Q: The target is a DUF6578 domain-containing protein from Nocardioides, and the binder is a nanobody, numbered sequentially along its chain.
Target sequence: MDALVWVDAYEVQCCGEPFTVGLNVTWPMSGQLNIAAFMELTGADTAASVSMAVDRHARRAEDTVDHTGTVTRIERYRCRHAQGHVVPGTVEVRPIFEADGWEPEEDGVDFVGYLVTLTDIQRAVEG
Starting nanobody, the first parent: QVQLQESGGGLVQPGGSLRLSCAASGLTLSTYTTSWYRQAPGKERELVATTFSGSGRTQYADSVKGRFTISRDNAKNTVSLQMNSLKPEDTAVYYCNLTEYFVPRRYKYWGQGTQVTVSS

Predicted structure:
Amino acid sequence: MDALVWVDAYEVQCCGEPFTVGLNVTWPMSGQLNIAAFMELTGADTAASVSMAVDRHARRAEDTVDHTGTVTRIERYRCRHAQGHVVPGTVEVRPIFEADGWEPEEDGVDFVGYLVTLTDIQRAVEG
Amino acid sequence: QVQLQESGGGLVQPGGSLRLSCAASGLTLSTYTTSWYRQAPGKERELVATTFSGSGRTQYADSVKGRFTISRDNAKNTVSLQMNSLKPEDTAVYYCNLTEYFVPRRYKYWGQGTQVTVSS
């Protein structure tokens, strides 16, 4: 019933809209995940549970499928990076109720995105 | 081979203006999120302005809002930073930055910087 979906900061900042717990959303999603990178960010158990990521930048339209669902939990991720990789021990995770995608950068700490729990997730009918 | 080159820096009096430019070779800037950062002596590098690929949305540090404008010229493959009403605290080396996303990872590419000095 629940799906764990990554919403990268870039996806909201570039091209998305704010969202909140309780909102019904329709998002383009890809199941083609960079597992090694998610393991660095979230740890192995959480990475294994991430099913999809929002992707508004797929090279081909058929590489994503719109899904609808209701937001029930949002966790904000921040960390430091070195040469594209998460610096161990620097990941901060905070549950939040509203996600607007705009966090100031501070002292090399990156706002990376949100791990979102959706309920009643369904593939959207082509409109 | 990706290369970024900043230009347009210099010495200017308080209240003056400068226009920085970032030119790229080896890639097309319009497909990347492009930012200007600055670093003053003894301080950490800070974000100044960003233009996001796709939507063209922009973001500015609070300290420069209303004074600085980031813009993109796709025909010239350049990104510029118009800096007006310059203050001594704007003195820094200004860097052009590109961000490439491999979600959730991201890679940043940097230019060599251009010096901006605001002094009486």
């Amino acid at each position: 019933m629940d799906a764990l979906v990554w919403v990268d900061a870039y996806e909201v900042q570039c091209c998305g809209e704010p969202f909140t717990v309780g909102l019904n959303v329709t998002w383009p999603m890809s199941g083609q995940l960079n597992i090694a990178a998610f393991m660095e960010l979230t740890g192995a158990d959480t990475a294994a549970s991430v099913s999809m990521a929002v992707d508004r930048h797929a090279r081909r339209a058929e590489d994503t499928v719109d899904h609808t669902g209701t937001v029930t939990r949002i966790e904000r991720y921040r960390c430091r990076h070195a040469q594209g990789h998460v610096v161990p021990g620097t990941v901060e995770v905070r549950p939040i109720f509203e996600a607007d995608g705009w966090e100031p950068e501070e002292d090399g700490v990156d706002f990376v995105g949100y791990l979102v729990t959706l309920t009643d997730i369904q593939r959207a009918v082509e409109g | 081979q990706v290369q970024l080159q900043e230009s347009g820096g210099g010495l200017v009096q308080p209240g003056g203006s400068l226009r920085l430019s970032c030119a790229a070779s080896g890639l097309t800037l319009s497909t990347y999120t492009t930012s200007w950062y600055r670093q003053a002596p003894g301080k950490e590098r800070e974000l100044v302005a960003t233009t996001f690929s796709g939507s063209g949305r922009t973001q500015y540090a609070d300290s420069v809002k209303g004074r600085f404008t980031i813009s993109r010229d796709n025909a010239k493959n350049t990104v510029s930073l118009q800096m007006n009403s310059l203050k001594p605290e704007d003195t820094a080396v200004y860097y052009c930055n590109l961000t490439e996303y491999f979600v959730p990872r991201r890679y940043k590419y940097w230019g060599q910087g251009t010096q901006v000095t605001v002094s009486s």
The structures and binding effects discussed here all come from computation, and none has been measured. The first mutant carries one substitution in CDR2, G54A. What does adding a single methyl group do?

A: Essentially nothing: G54A scores level with the parent, so the parent stays as it is. In the parent, G54 only grazes the target's C14. A54 makes similarly light contact with the target's Y10, C14, C15 and H57. Elsewhere, the nanobody's Y37 loses its hydrogen bond to the target's E105, and R106 loses one to the backbone of F111, while R105 gains contact with G84. The small gains and losses perhaps offset each other.

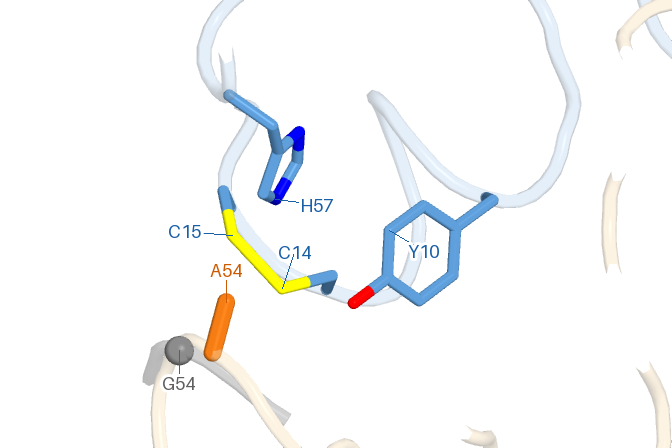
G54A, with the old side chain in gray, the new one in orange and the target's Y10, C14, C15 and H57 in blue. The close-ups each come from a single predicted structure, whose polar contacts are dashed; the description keeps to bonds found in a majority of the models.

Q: The second mutant combines T33I in CDR1, R57T in CDR2 and R106E in CDR3. How does it compare with the parent?

A: Computed binding goes down sharply, and the parent is kept. The model no longer places these three residues reliably against the target. In the parent, T33 makes only slight contact with the target's Y10, but the two arginines are busy. R57 hydrogen-bonds to the backbone of V12, Q13, C14 and G16 and lies against C14 and C15. R106 forms a salt bridge with the target's D8, touches H81 and V112, and hydrogen-bonds to the backbone of F111. A likely problem is charge, since R106E would set a negative side chain near the negative D8. The three substitutions arrive together, though, so their shares of the loss can't be separated.

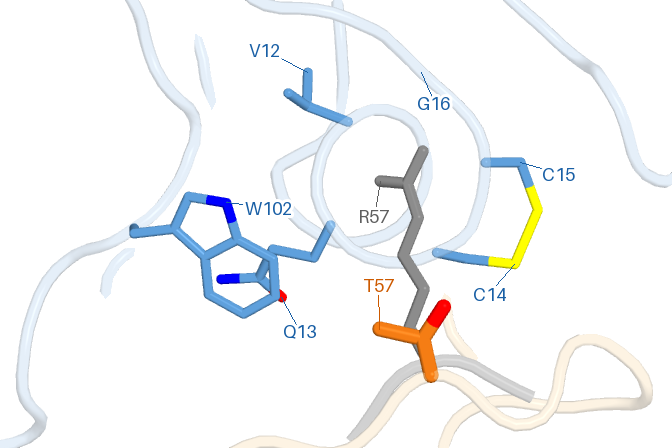
R57T modelled in the parent's pose, with the target's V12, Q13, C14, C15, G16 and W102.

Q: What about a single substitution in CDR3, Y101G?

A: Y101G is predicted to be severely damaging, so the parent does not change. Y101 rests on the target's Y10, and glycine has no side chain with which to replace that contact. The loss of a large aromatic surface probably accounts for the drop. Because nothing else is altered, this result belongs to position 101 alone.

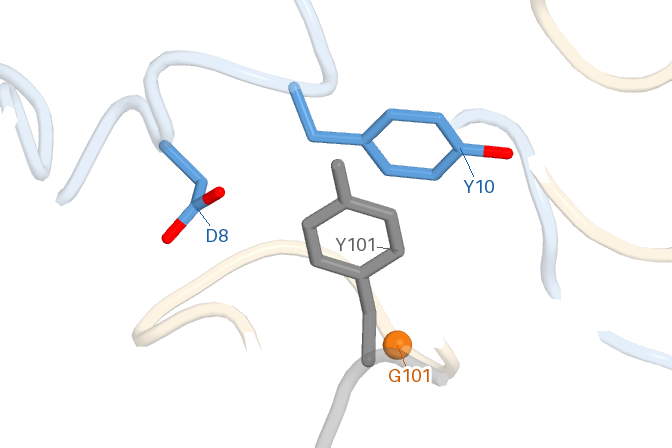
Y101G modelled in the parent's pose, with the target's D8 and Y10.

Q: Next come two CDR3 substitutions together, V103T and R105L. Does the pair help or hurt?

A: It hurts badly: the mutant scores far below the parent and is not carried forward. In the parent, V103 sits against the target's D8, while R105 packs on A37 and forms a salt bridge with E40. Neither replacement has a dependable position in the new model. Leucine cannot keep the salt bridge, and threonine is more polar than valine. Either change could contribute, and this mutant alone doesn't show which matters more.

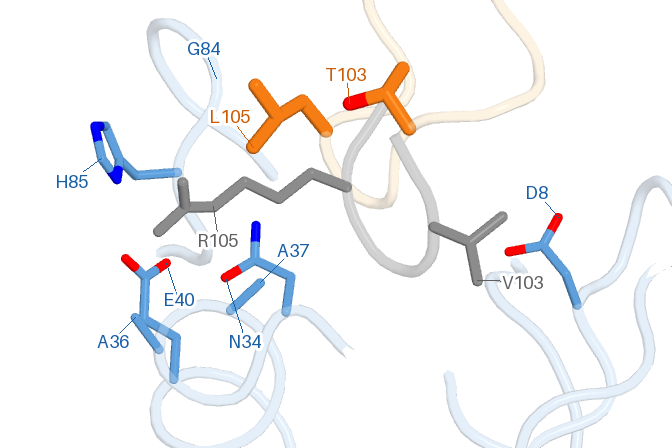
V103T and R105L, with the target's D8, N34, A36, A37, E40, G84 and H85.

Q: Now a CDR2 substitution, G56P. What happens when glycine, the most flexible residue, gives way to proline?

A: Predicted affinity increases, a plain gain, and P56 becomes part of the parent. The contacts don't explain it. Neither G56 nor P56 has a lasting contact with the target, and the neighbouring S53 even loses its hydrogen bond to the target's Y10. Proline does stiffen a backbone, so a steadier CDR2 loop is one possible reason, but that is a guess.

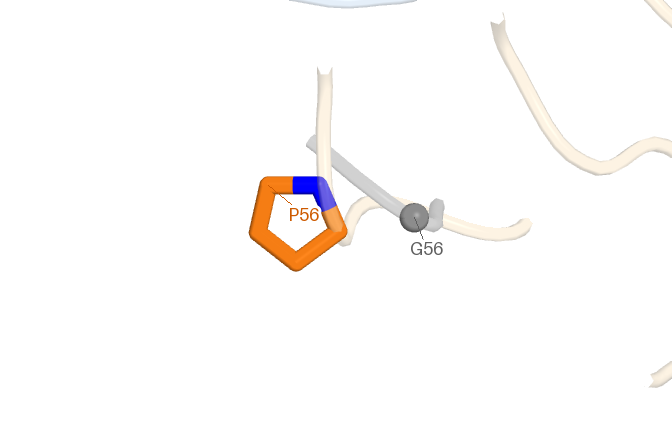
G56P in CDR2, where no target residue is close enough to be drawn.

Q: On the parent with P56, the following mutant has T33S in CDR1 with V103I and R105L in CDR3. How does this set fare?

A: The set is predicted to be advantageous, again by a clear margin, and all three substitutions are carried forward. S33 touches the target's Y10 as lightly as T33 did. I103 keeps the contact with D8. L105 still packs on A37 but gives up the salt bridge with E40, and S53 regains its hydrogen bond to Y10. So R105L can sit in an improved design, even though it also appeared in the failed pair with V103T. Isoleucine at 103 stays greasy where threonine did not, which may be part of the difference, but the parent has also changed, and the gain can't be assigned to any one substitution.

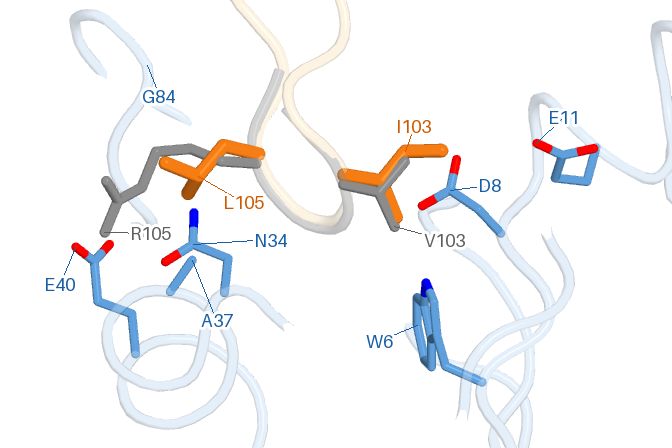
V103I and R105L, with the target's W6, D8, E11, N34, A37, E40 and G84.

Q: Take that parent and add F52Y in CDR2, I103L and Y107S in CDR3. Is the combination tolerated?

A: No, it is predicted to diminish binding greatly, and the parent stands. F52 now lies against four target residues, Y10, Q13, C14 and W102. I103 touches D8, and Y107 packs on Q83 and G84. None of the three replacements is placed with confidence. Y107S is the most drastic cut in size, trading a broad aromatic ring for a very small side chain, so it is a reasonable suspect. The other two changes are milder on paper, but nothing here clears them.

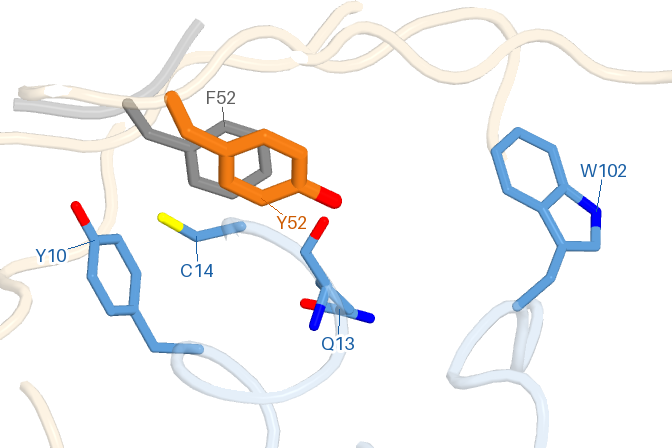
F52Y, with the target's Y10, Q13, C14 and W102.

Q: I103L returns in the next mutant, this time beside R57D in CDR2. What is the result?

A: Computed binding falls a long way, and the parent is unchanged. R57 is still hydrogen-bonded to the backbone of the target's V12, Q13, C14 and G16 and packed on C14 and C15. Aspartate is shorter and carries the opposite charge, so it probably cannot stand in for that long arginine. I103L may add to the harm, since both times it has been tried the mutant has done much worse, but each time it had company.

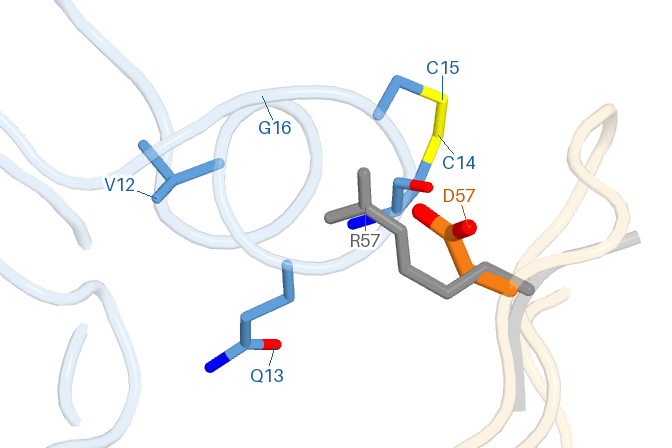
R57D modelled in the parent's pose, with the target's V12, Q13, C14, C15 and G16.

Q: The next set looks gentler: S53G in CDR2, with I103V and Y107F in CDR3. Does it hold up?

A: It scores far below the parent, which therefore remains in place. Here the contacts give little warning. G53 still hydrogen-bonds to the target's Y10, now through its own backbone instead of a side chain. V103 stays against D8, F107 stays against Q83 and G84, and L105 even gains contact with H85. The set does remove two hydroxyl groups and trims the side chain at 103, but the listed contacts don't show why the loss is so large. Keeping the same neighbours does not guarantee the same predicted binding.

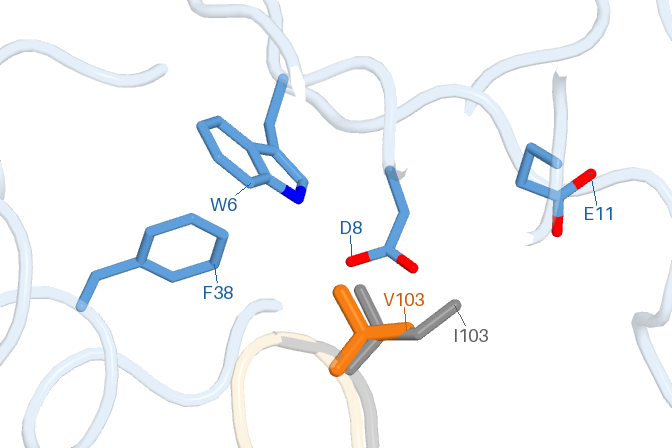
I103V, with the target's W6, D8, E11 and F38.

Q: What if both CDR3 tyrosines change at once, as Y101S and Y107R?

A: That mutant is predicted to bind much more weakly, and the parent keeps both tyrosines. Y101 packs on the target's Y10, and Y107 on Q83 and G84; neither replacement settles into a reliable position. Serine is small and polar, a poor substitute for an aromatic ring, in line with the result for Y101G. Arginine at 107 also gives up the ring, but its own effect is hidden by the change at 101.

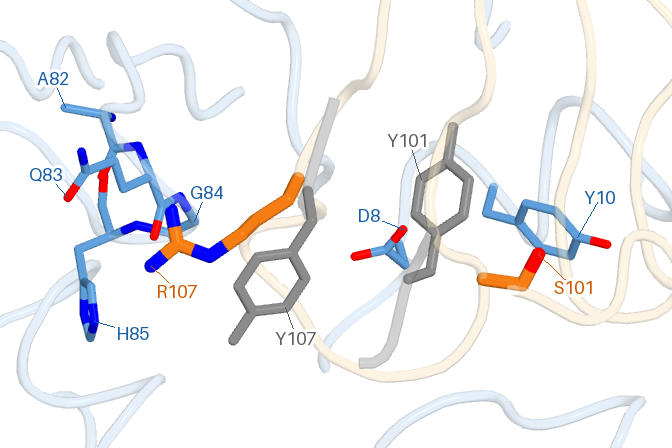
Y101S and Y107R modelled in the parent's pose, with the target's D8, Y10, A82, Q83, G84 and H85.

Q: Y107R appears again, now with S33K in CDR1 and F52R in CDR2. Do three added positive charges suit this surface?

A: Not in this arrangement: predicted affinity decreases steeply, and the parent is retained. S33 has only a faint contact with the target's Y10, whereas F52 packs on Y10, Q13, C14 and W102, and Y107 on Q83 and G84. The model finds no trustworthy placement for any of the new side chains. Swapping two aromatic residues for charged ones likely costs buried greasy contact, though the three effects remain tangled.

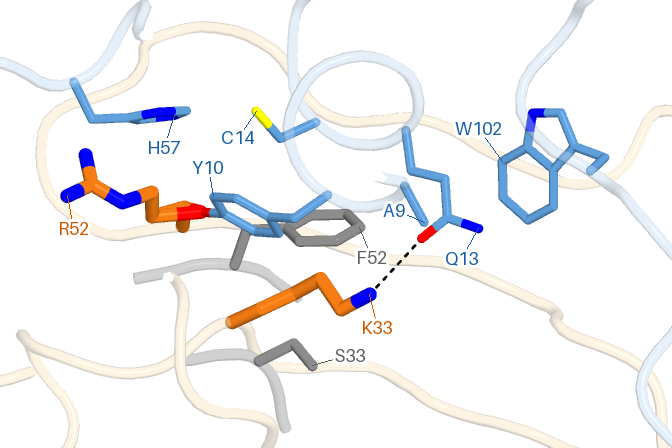
S33K and F52R, with the target's A9, Y10, Q13, C14, H57 and W102.

Q: Another triple mutant has Y32R in CDR1, F52Y in CDR2 and P104L in CDR3. Where does it land?

A: Far below the parent, which again goes forward untouched. Y32 only brushes the target's Y10, but F52 has its four-residue contact, and P104 fits against W6, A37, F38 and L41. All three replacements lose a confident placement. Leucine is greasy like proline but differs in shape and flexibility, so P104L might disturb that pocket. F52Y has now been in two failed sets, yet it has not been tested by itself.

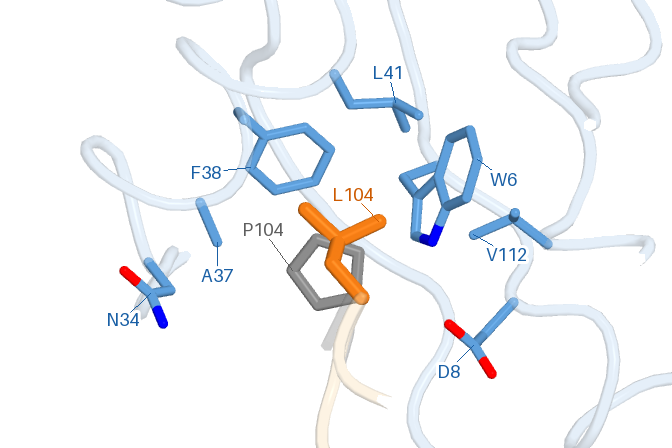
P104L, with the target's W6, D8, N34, A37, F38, L41 and V112.

Q: Then consider position 52 alone, with F52V. Is a smaller greasy side chain enough?

A: It is not, according to the prediction: F52V is strongly damaging by itself, and F52 stays in the parent. Phenylalanine's contacts with the target's Y10, Q13, C14 and W102 are not dependably replaced. Valine is also nonpolar but is smaller and has no ring, so the missing aromatic bulk is the likely cause. This mutant isolates the position, as the earlier sets could not.

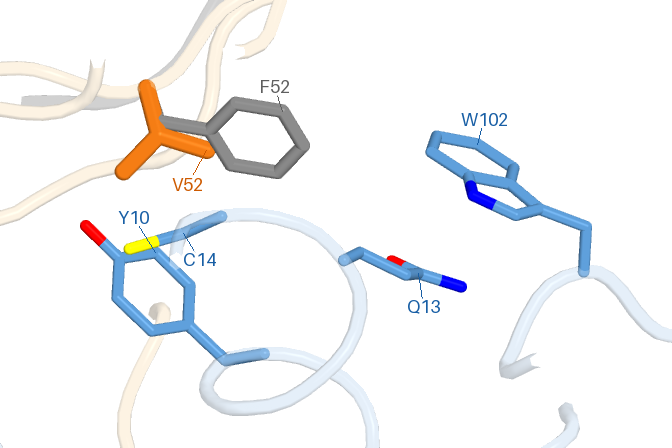
F52V modelled in the parent's pose, with the target's Y10, Q13, C14 and W102.

Q: Back in CDR1, the next mutant pairs L29S with T31L. What does moving a leucine's worth of grease along the loop do?

A: The pair is predicted to boost binding, a plain improvement, and both substitutions join the parent. Position 29 has no steady contact with the target before or after. T31 packs on the target's Y10, and L31 reaches both Y10 and H57, while P104 loses its contact with L41. The larger nonpolar side chain at 31 is a plausible source of the gain, but L29S comes with it and cannot be ruled out.

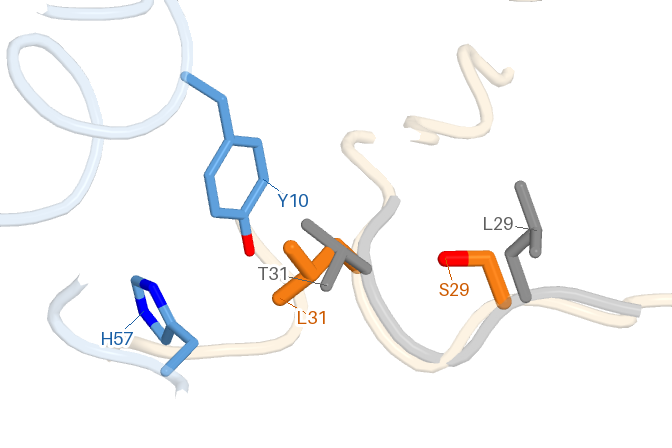
L29S and T31L, with the target's Y10 and H57.

Q: On that parent, L31I in CDR1 is combined with L105R in CDR3, which restores the original arginine. How does it do?

A: Computed binding drops heavily, so L31 and L105 both stay. This happens although R105 gains a good deal: it packs on the target's A37, forms a salt bridge with E40, and hydrogen-bonds to H85 and the backbone of G84. Meanwhile the whole pose shifts. I31 barely meets Y10 and loses H57, F52 comes away from Y10 and Q13, and Y37 loses its hydrogen bond to E105. Y32 picks up contacts with Y10 and Q13 in exchange. The new polar contacts perhaps don't repay the lost greasy ones, but the two substitutions cannot be judged apart.

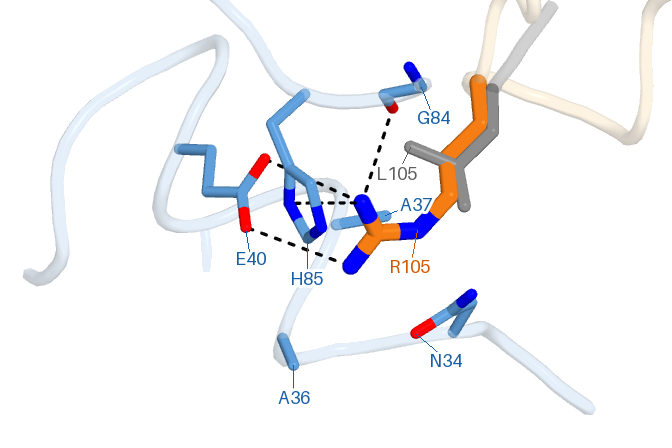
L105R, with the target's N34, A36, A37, E40, G84 and H85.

Q: Which design is the best overall, and how does it differ from the start?

A: It is the parent that already carries L29S, T31L, T33S, G56P, V103I and R105L, and it is predicted to bind far better than the starting nanobody.
Best design: QVQLQESGGGLVQPGGSLRLSCAASGLTSSLYSTSWYRQAPGKERELVATTFSGSPRTQYADSVKGRFTISRDNAKNTVSLQMNSLKPEDTAVYYCNLTEYFIPLRYKYWGQGTQVTVSS

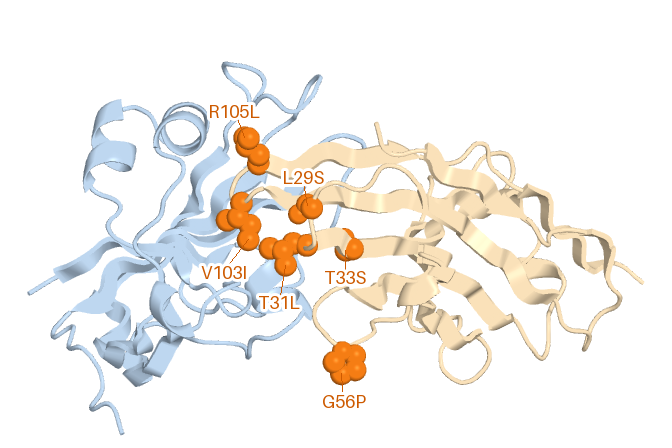
The whole complex, with the target in pale blue, the nanobody in pale orange and the side chains that differ from the start as orange spheres.

Q: So what does this target want from a binder?

A: The predictions favor a nanobody that covers the target's Y10 and C14 region with CDR2 and aromatic or greasy side chains, while CDR3 reaches across to D8, A37 and G84. Position 52 needs phenylalanine: valine alone is predicted to be very costly, and tyrosine and arginine appear only in failing sets. Position 101 needs its aromatic ring, as glycine alone shows. Y107 looks worth keeping too, since serine, phenylalanine and arginine all fail there, though always in company.

The arginines have distinct jobs. R57 hydrogen-bonds to the target's backbone and, in the best design, also pairs with E17; R106 pairs with D8. Threonine or aspartate at 57, and glutamate at 106, occur only in mutants that do much worse, so the safer course is to keep both positive charges. P104, set against W6, A37 and F38, is also best left alone, on the thinner evidence of one mixed set.

Some positions have room for change. Leucine at 31, isoleucine at 103 and leucine at 105 all belong to the best design, but each arrived with other substitutions, so their separate value is unproven. Proline at 56 is the one gain that stands alone, and it touches nothing on the target. What the predictions advise against is shrinking the key aromatics, reversing the arginines' charge, or trusting a new salt bridge to make up for a shifted pose.